This example concerns the plasmid stabilisation system protein from Bacteroidales, a target for which an 87-residue binder was modified step by step.

The target sequence is: MLSIKWSNRAVKEKSDILRYWVKRNGTETYSEKIEAETDKAINLIVENRLIGEKVKNRDNVRRLTVMHDYAIYYTVIKNNLYILSFWDNRQDPERLEL

The starting binder sequence is: QAFSLSASSSKLIDDILADAANFASKTVSSGKGDDPDSYDEFEAFIKSEIKKNFPDFSDDEINDLFLKFLLRMIRIWRKFVERARRR

Structure prediction before any mutation:
């Protein structure tokens, strides 16, 4: 059973995304959906750690899309699932730091 | 050992959220509600409050708890910003 560990970067990225939508929409509804779909995606990774696509030029890093617009970048080391980034796919990919 | 929310932990979480509301109120009343640096300070304050109330938590456990009530913290911040704009 994998222990899930969010990096500080991934926490900040998720926080910024959820805050953006609450501010734009004036309600929490879409951000609640993002959280629910993220939880589902993490459960899929726990069930099948190879489900995500390999990330070019990054050994042992994979990505899994959430709701078309977001991606979870992750690595599994021993019994830990590390969430390295919660990424908005509409951003410049050169800004991604893993 | 995974963190489990007990009745005493629920009280500590309520205390953290009350402190967060107080921090947000003071920051927004000083005119900094639209400043992105002020929101970053709010999040840092909340993480420091988690560490203070759960001193044995690792960074990973702090992040896990922070994520569990992130939307409530966002709601608290927005509440004070909206109230300040109505004045």

Every structure and every outcome described here is a structure prediction model's view of the interface, computed rather than measured in a laboratory.

The first variant carried three mutations, Y39L, D40I and L67M. In the parent sequence, Y39 and D40 sat on the binder's second helix, where Y39 lay against the target's R19 and D40 formed a salt bridge with the target's K12. L67, on the third helix, was buried against W6 and V11 of the target. The variant was predicted to bind the target far less tightly than the parent sequence, which was therefore retained. L39 still touched R19, and M67 reached W6, V11 and K14, but I40 had no steady partner. The binder's D60 also lost its salt bridge with K5, while R75 gained one with E32. Replacing a charged residue with a greasy one opposite a lysine probably contributed, although the three mutations cannot be separated.

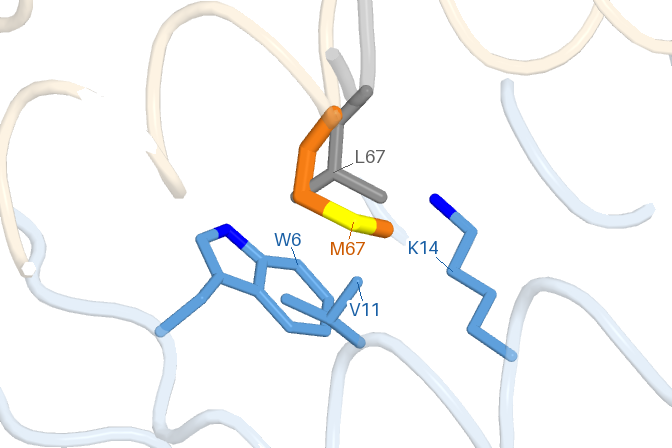
Close-up of L67M, with the old side chain in gray, the new one in orange and the target's W6, V11 and K14 in blue. Throughout, dashed lines are the polar contacts of just the one model drawn; the text goes by what most predictions agree on, which may be fewer bonds.

The next mutation, R86A, lay near the end of the third helix, where R86 had no steady contact with the target. With R86A, predicted binding held steady, and the parent sequence was kept. A86 made no steady contact either, so removing the long, charged side chain probably cost nothing because the target was not using it.

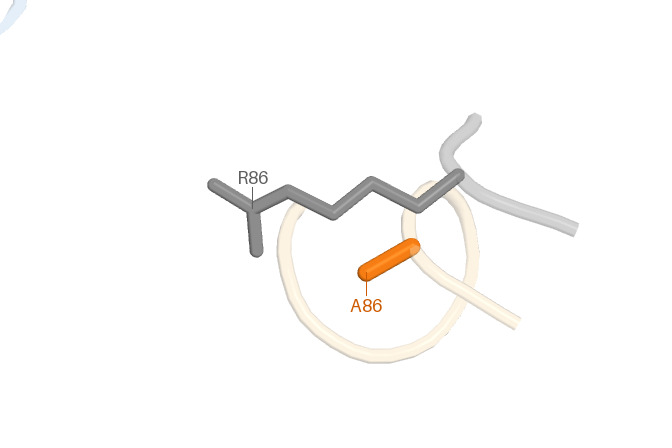
Close-up of R86A, with no target residue close enough to be drawn.

L70E altered the middle of the third helix, where L70 rested against the target's S15 and L18. The predicted affinity showed a large loss, and the mutation was not carried forward. E70 did form a salt bridge with K14 and still touched L18, but it also placed a negative charge near the target's E35. An acid is a poor substitute for leucine beside L18, and the new salt bridge apparently did not compensate.

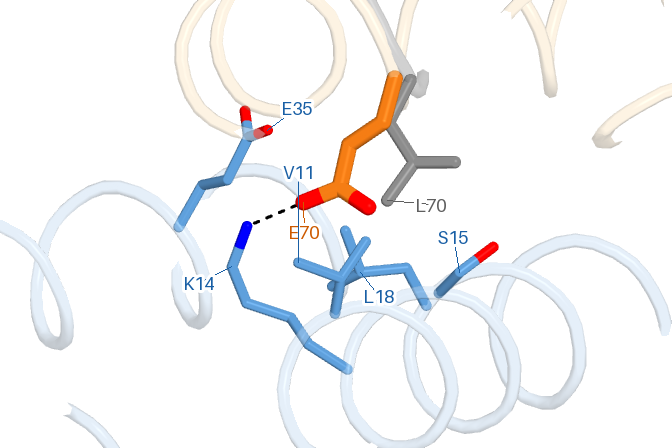
Close-up of L70E with the target's V11, K14, S15, L18 and E35.

L71M came one position along the same helix. L71 contacted L18, S31, E32 and E35 of the target. The variant was predicted to bind about as tightly as the parent sequence, which stayed in place. M71 kept L18, S31 and E35 and exchanged E32 for E28. Methionine is also nonpolar and similar in size, which probably explains why the change was tolerated.

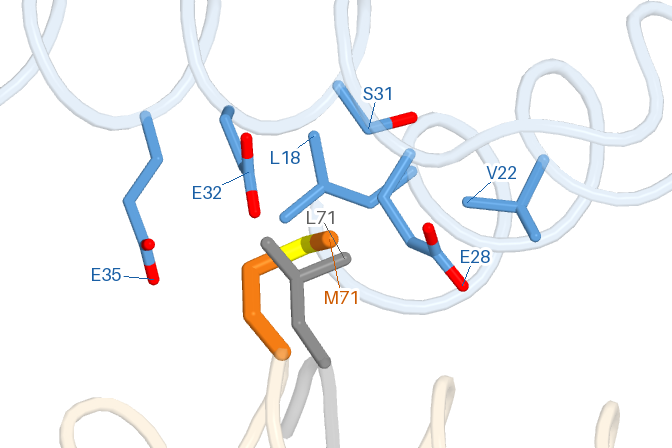
Close-up of L71M with the target's L18, V22, E28, S31, E32 and E35.

R78A shortened a side chain farther along the third helix, where R78 lay against the target's V22. With R78A, binding was predicted to hold steady, and the parent sequence was again kept. A78 made only marginal contact with V22, while Y39 gained a hydrogen bond to S15. The arginine's contribution here was probably small.

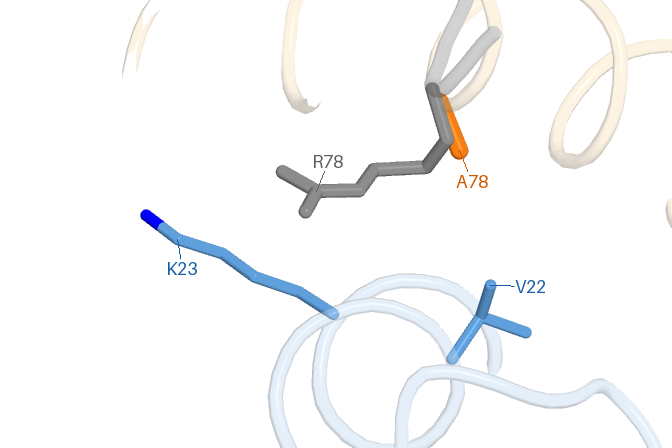
Close-up of R78A with the target's V22 and K23.

R78E changed the same position, again starting from R78 and its contact with V22. The predicted affinity showed a gain, so R78E was carried forward into a new parent sequence. E78 formed a salt bridge with the target's R19 and touched both V22 and K23. Since R19 and K23 are both basic, a negative charge probably suits this spot better than a positive one.

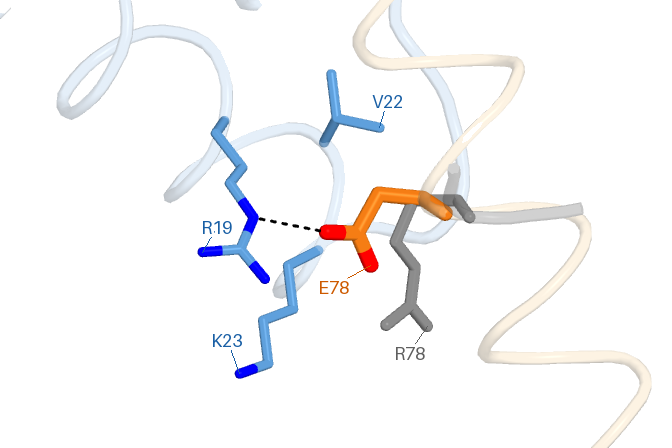
Close-up of R78E with the target's R19, V22 and K23.

The following variant combined G33N, Y39F and E43L. G33, in a loop, made only slight contact with the target's R19. On the second helix, Y39 lay against R19, and E43 formed a salt bridge with K12 and a hydrogen bond to S15. The variant was predicted to bind about as tightly as the parent sequence, which was retained. N33 had no steady contact, F39 touched S15 and R19, and L43 only grazed S15. The aromatic ring kept at position 39 may have helped offset the polar contacts lost at position 43, but the combination does not show this directly.

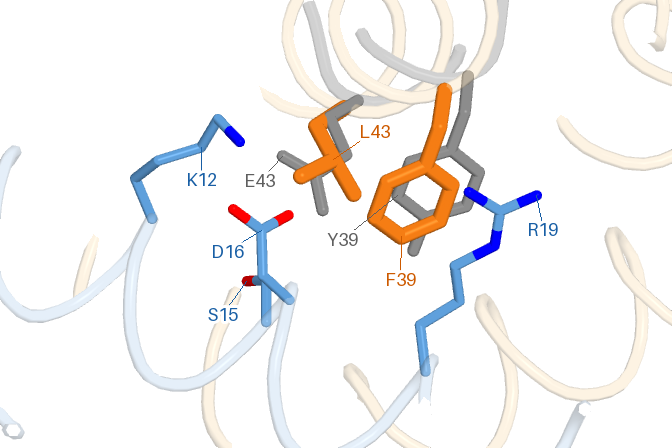
Close-up of Y39F and E43L with the target's K12, S15, D16 and R19.

E43K then reversed the charge at position 43, where E43 paired with K12 and hydrogen-bonded to S15. With E43K, predicted binding weakened, and the mutation was dropped. K43 formed a salt bridge with the target's D16 instead, but the neighboring D40 lost its own salt bridge with K12. A positive charge beside K12 was probably unfavorable, and the new pairing with D16 did not make up for it.

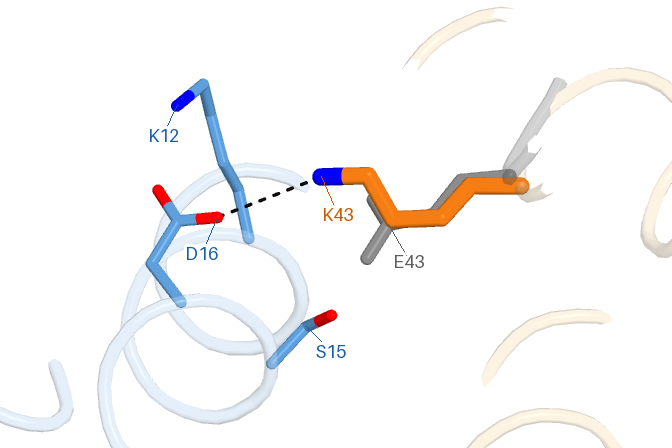
Close-up of E43K with the target's K12, S15 and D16.

L67F enlarged the side chain that sat against the target's W6 and V11. The predicted affinity showed a large loss, leaving the parent sequence unchanged. F67 still touched W6 and V11 and added K14, yet N63 lost its hydrogen bonds to N8 and to the backbone of W6, and E78 lost its contact with V22. The bulkier ring probably fit less well among these neighbors.

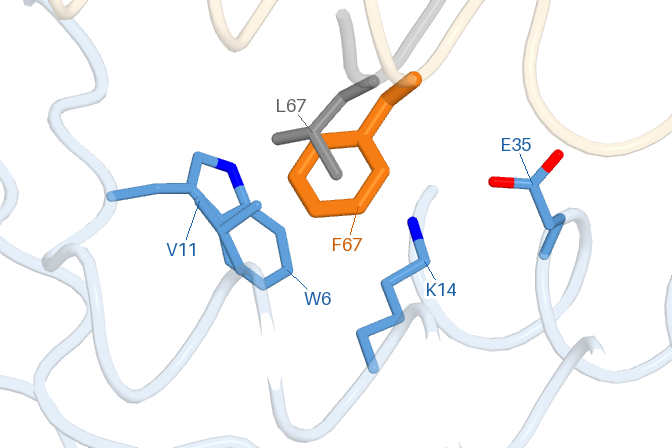
Close-up of L67F with the target's W6, V11, K14 and E35.

Another triple variant joined V28L, E43Y and F66M. V28, on the first helix, had no steady contact with the target. E43 held its salt bridge with K12 and hydrogen bond to S15, and F66, on the third helix, lay against V11. The variant was predicted to bind more tightly than the parent sequence, and all three mutations were carried forward. L28 remained without a steady contact, Y43 lay against K12 and S15, and M66 only brushed V11. Elsewhere, D34 gained salt bridges with R19 and K23, and K47 gained a hydrogen bond to N8. These added polar contacts may account for the gain, but no single mutation can be credited with it.

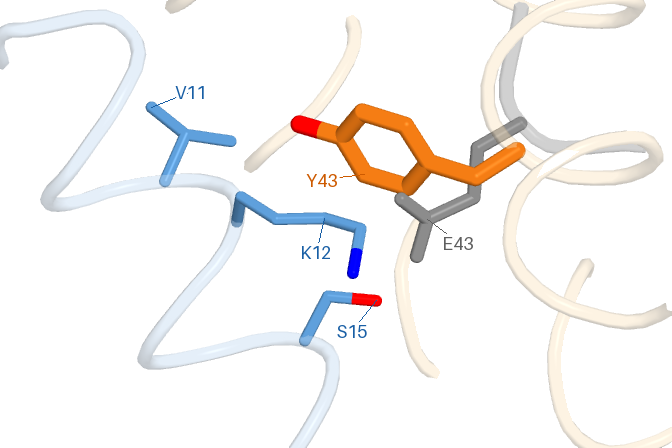
Close-up of E43Y with the target's V11, K12 and S15.

K47N tested the second-helix lysine that now hydrogen-bonded to the target's N8. With K47N, binding was predicted to hold steady, and the parent sequence was kept. N47 made no steady contact, and L71 lost its contact with S31. The hydrogen bond from K47 was probably worth little by itself.

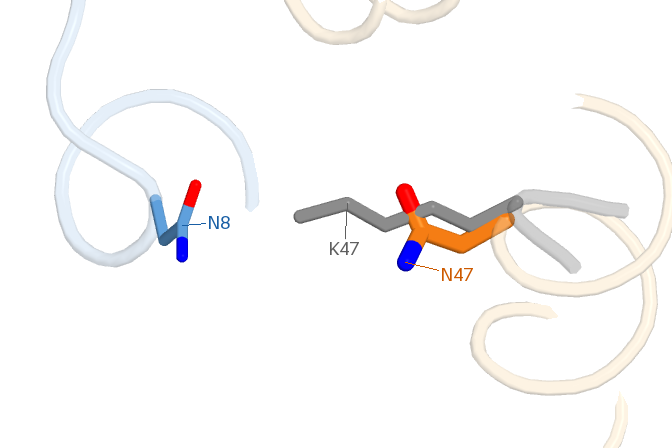
Close-up of K47N with the target's N8.

D35E lengthened an acidic side chain in the loop before the second helix, where D35 had no steady contact with the target. The predicted affinity was at parity, and the mutation was not adopted. E35 of the binder also found no steady partner. The charge was unchanged and the extra length reached nothing, which fits the neutral result.

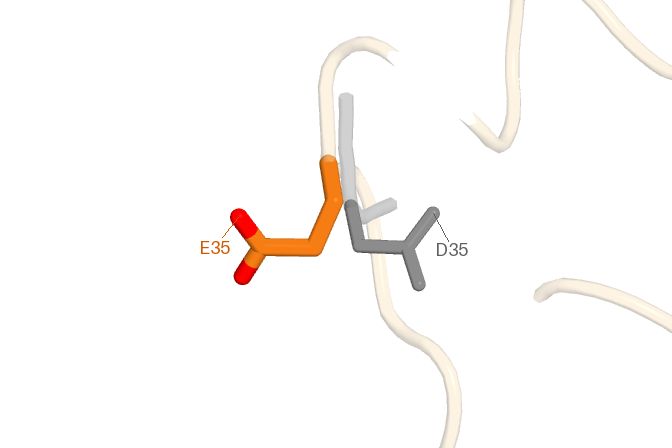
Close-up of D35E, with no target residue close enough to be drawn.

Y43L, L70A and W77F were then combined. Y43 lay against the target's K12 and S15, L70 contacted K14, S15 and L18, and W77, on the third helix, made slight contact with R19. The variant was predicted to bind about as tightly as the parent sequence, which remained in place. L43 grazed S15, A70 grazed L18, and F77 rested against R19. L67 gained K14, but L71 lost L18, R75 lost its packing against E28, and E78 lost V22. So many lost contacts would suggest weaker binding, and the contacts do not explain why none was predicted.

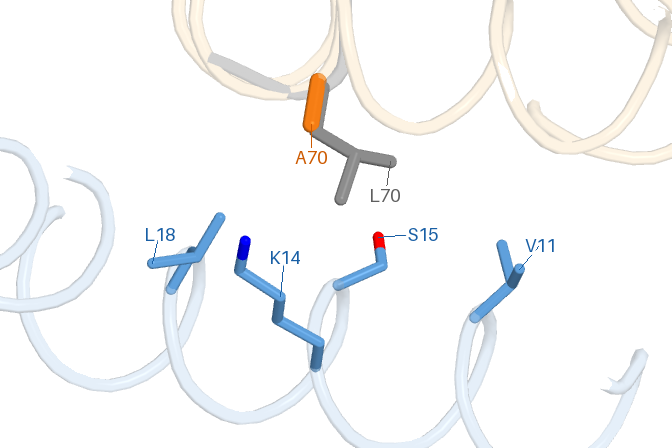
Close-up of L70A with the target's V11, K14, S15 and L18.

The next variant combined Q1N, P36D and E78R. Q1 and P36, both in loops, had no steady target contact, whereas E78 formed a salt bridge with R19 and touched V22 and K23. With these mutations, predicted binding held steady, and none was carried forward. N1 made no steady contact, and R78 only grazed V22. D36, however, formed a salt bridge with R19, and the backbone of D35 hydrogen-bonded to the same residue. The new acid at position 36 may have compensated for the one lost at position 78.

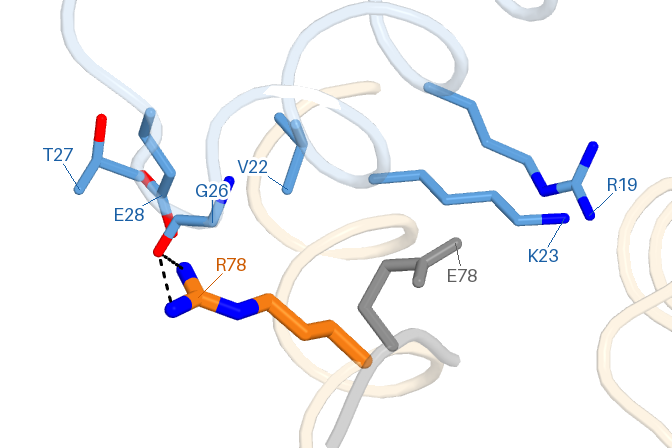
Close-up of E78R with the target's R19, V22, K23, G26, T27 and E28.

L71E placed an acid where L71 contacted the target's L18, S31, E32 and E35. The predicted affinity showed a large loss, and the parent sequence was retained. The model gave no reliable placement for E71, so its contacts cannot be read. Even so, a negative charge in a site lined by E32 and E35 would be expected to be repelled.

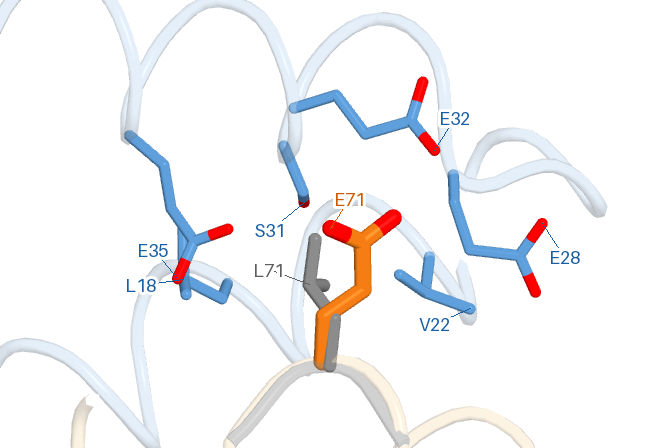
Close-up of L71E, laid onto the earlier design's pose, with the target's L18, V22, E28, S31, E32 and E35.

Y43P, L70Q and I74M were introduced together. Y43 lay against K12 and S15, L70 against K14, S15 and L18, and I74, also on the third helix, against L18, R19 and V22. The variant was predicted to bind far less tightly than the parent sequence, so all three mutations were discarded. None of the new residues could be placed with confidence. Proline commonly disrupts helices, which may have contributed, but the effects cannot be separated.

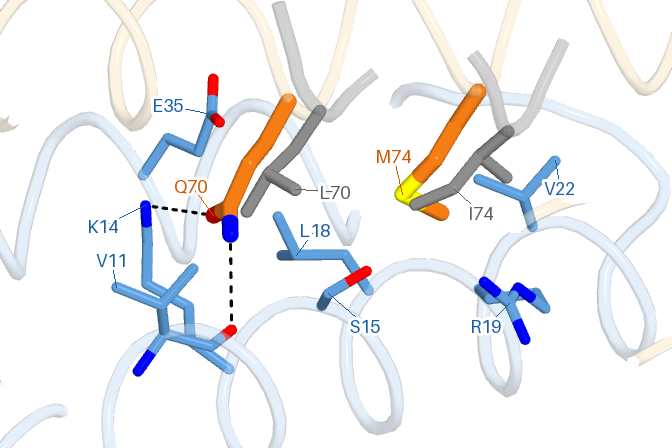
Close-up of L70Q and I74M with the target's V11, K14, S15, L18, R19, V22 and E35.

Y39R replaced the second-helix tyrosine that hydrogen-bonded to the target's S15 and lay against R19. With Y39R, predicted binding weakened greatly, and the parent sequence stood. R39 still touched R19 but brought a like charge close to it, the hydrogen bond to S15 was gone, and Y43 lost its contacts with K12 and S15. Repulsion between the two arginines is the likeliest cause.

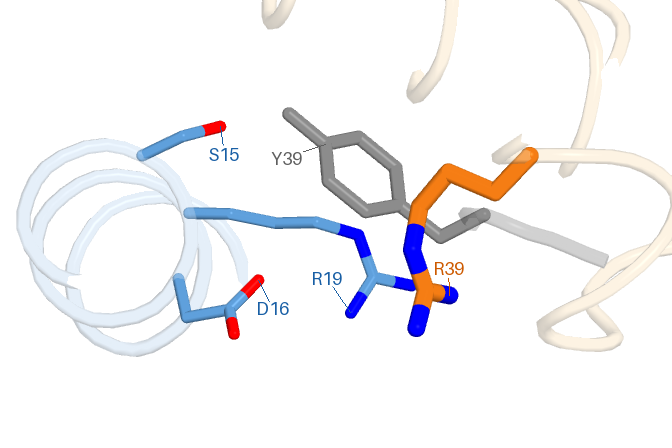
Close-up of Y39R with the target's S15, D16 and R19.

The best design overall was therefore the parent sequence that carried R78E, V28L, E43Y and F66M, and it was predicted to bind far more tightly than the starting binder.

The final binder sequence is: QAFSLSASSSKLIDDILADAANFASKTLSSGKGDDPDSYDEFYAFIKSEIKKNFPDFSDDEINDLMLKFLLRMIRIWEKFVERARRR

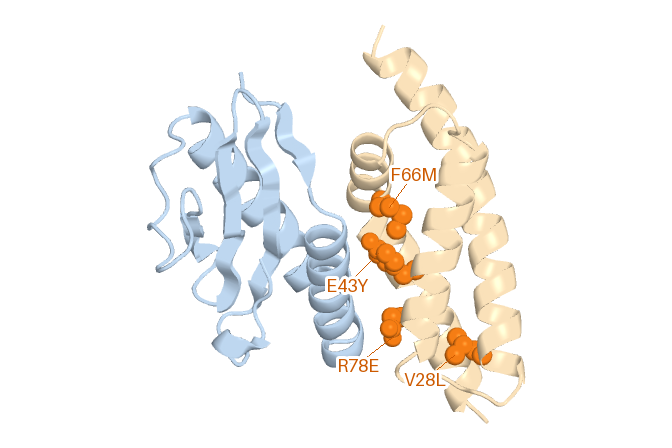
The whole final complex, with the target in pale blue, the binder in pale orange and the side chains that differ from the start shown as orange spheres.

Taken together, the predictions favor a binder whose third helix presents a nonpolar face to the target. L67 meets W6 and V11, and both variants that changed it fared far worse, although only L67F did so alone. L71 accepted methionine but not glutamate, so this position appears to need a nonpolar side chain. L70 should not become an acid; alanine was tolerated there only alongside other mutations. I74 completes this face, but its own importance was never isolated.

Around that face, the predictions favor negative charge near the target's basic residues. Glutamate at position 78 suits R19 and K23, while D34 and D40 pair with R19, K23 and K12. Position 39 seems to favor an aromatic side chain and to reject arginine. At position 43, lysine is best avoided; tyrosine came with a gain, but only in company with other mutations. Across the site, the main things to avoid are positive charge facing K12 or R19, negative charge facing E32 and E35, and extra bulk at position 67. Changes at positions that touch nothing, such as 35 and 86, are expected to matter little.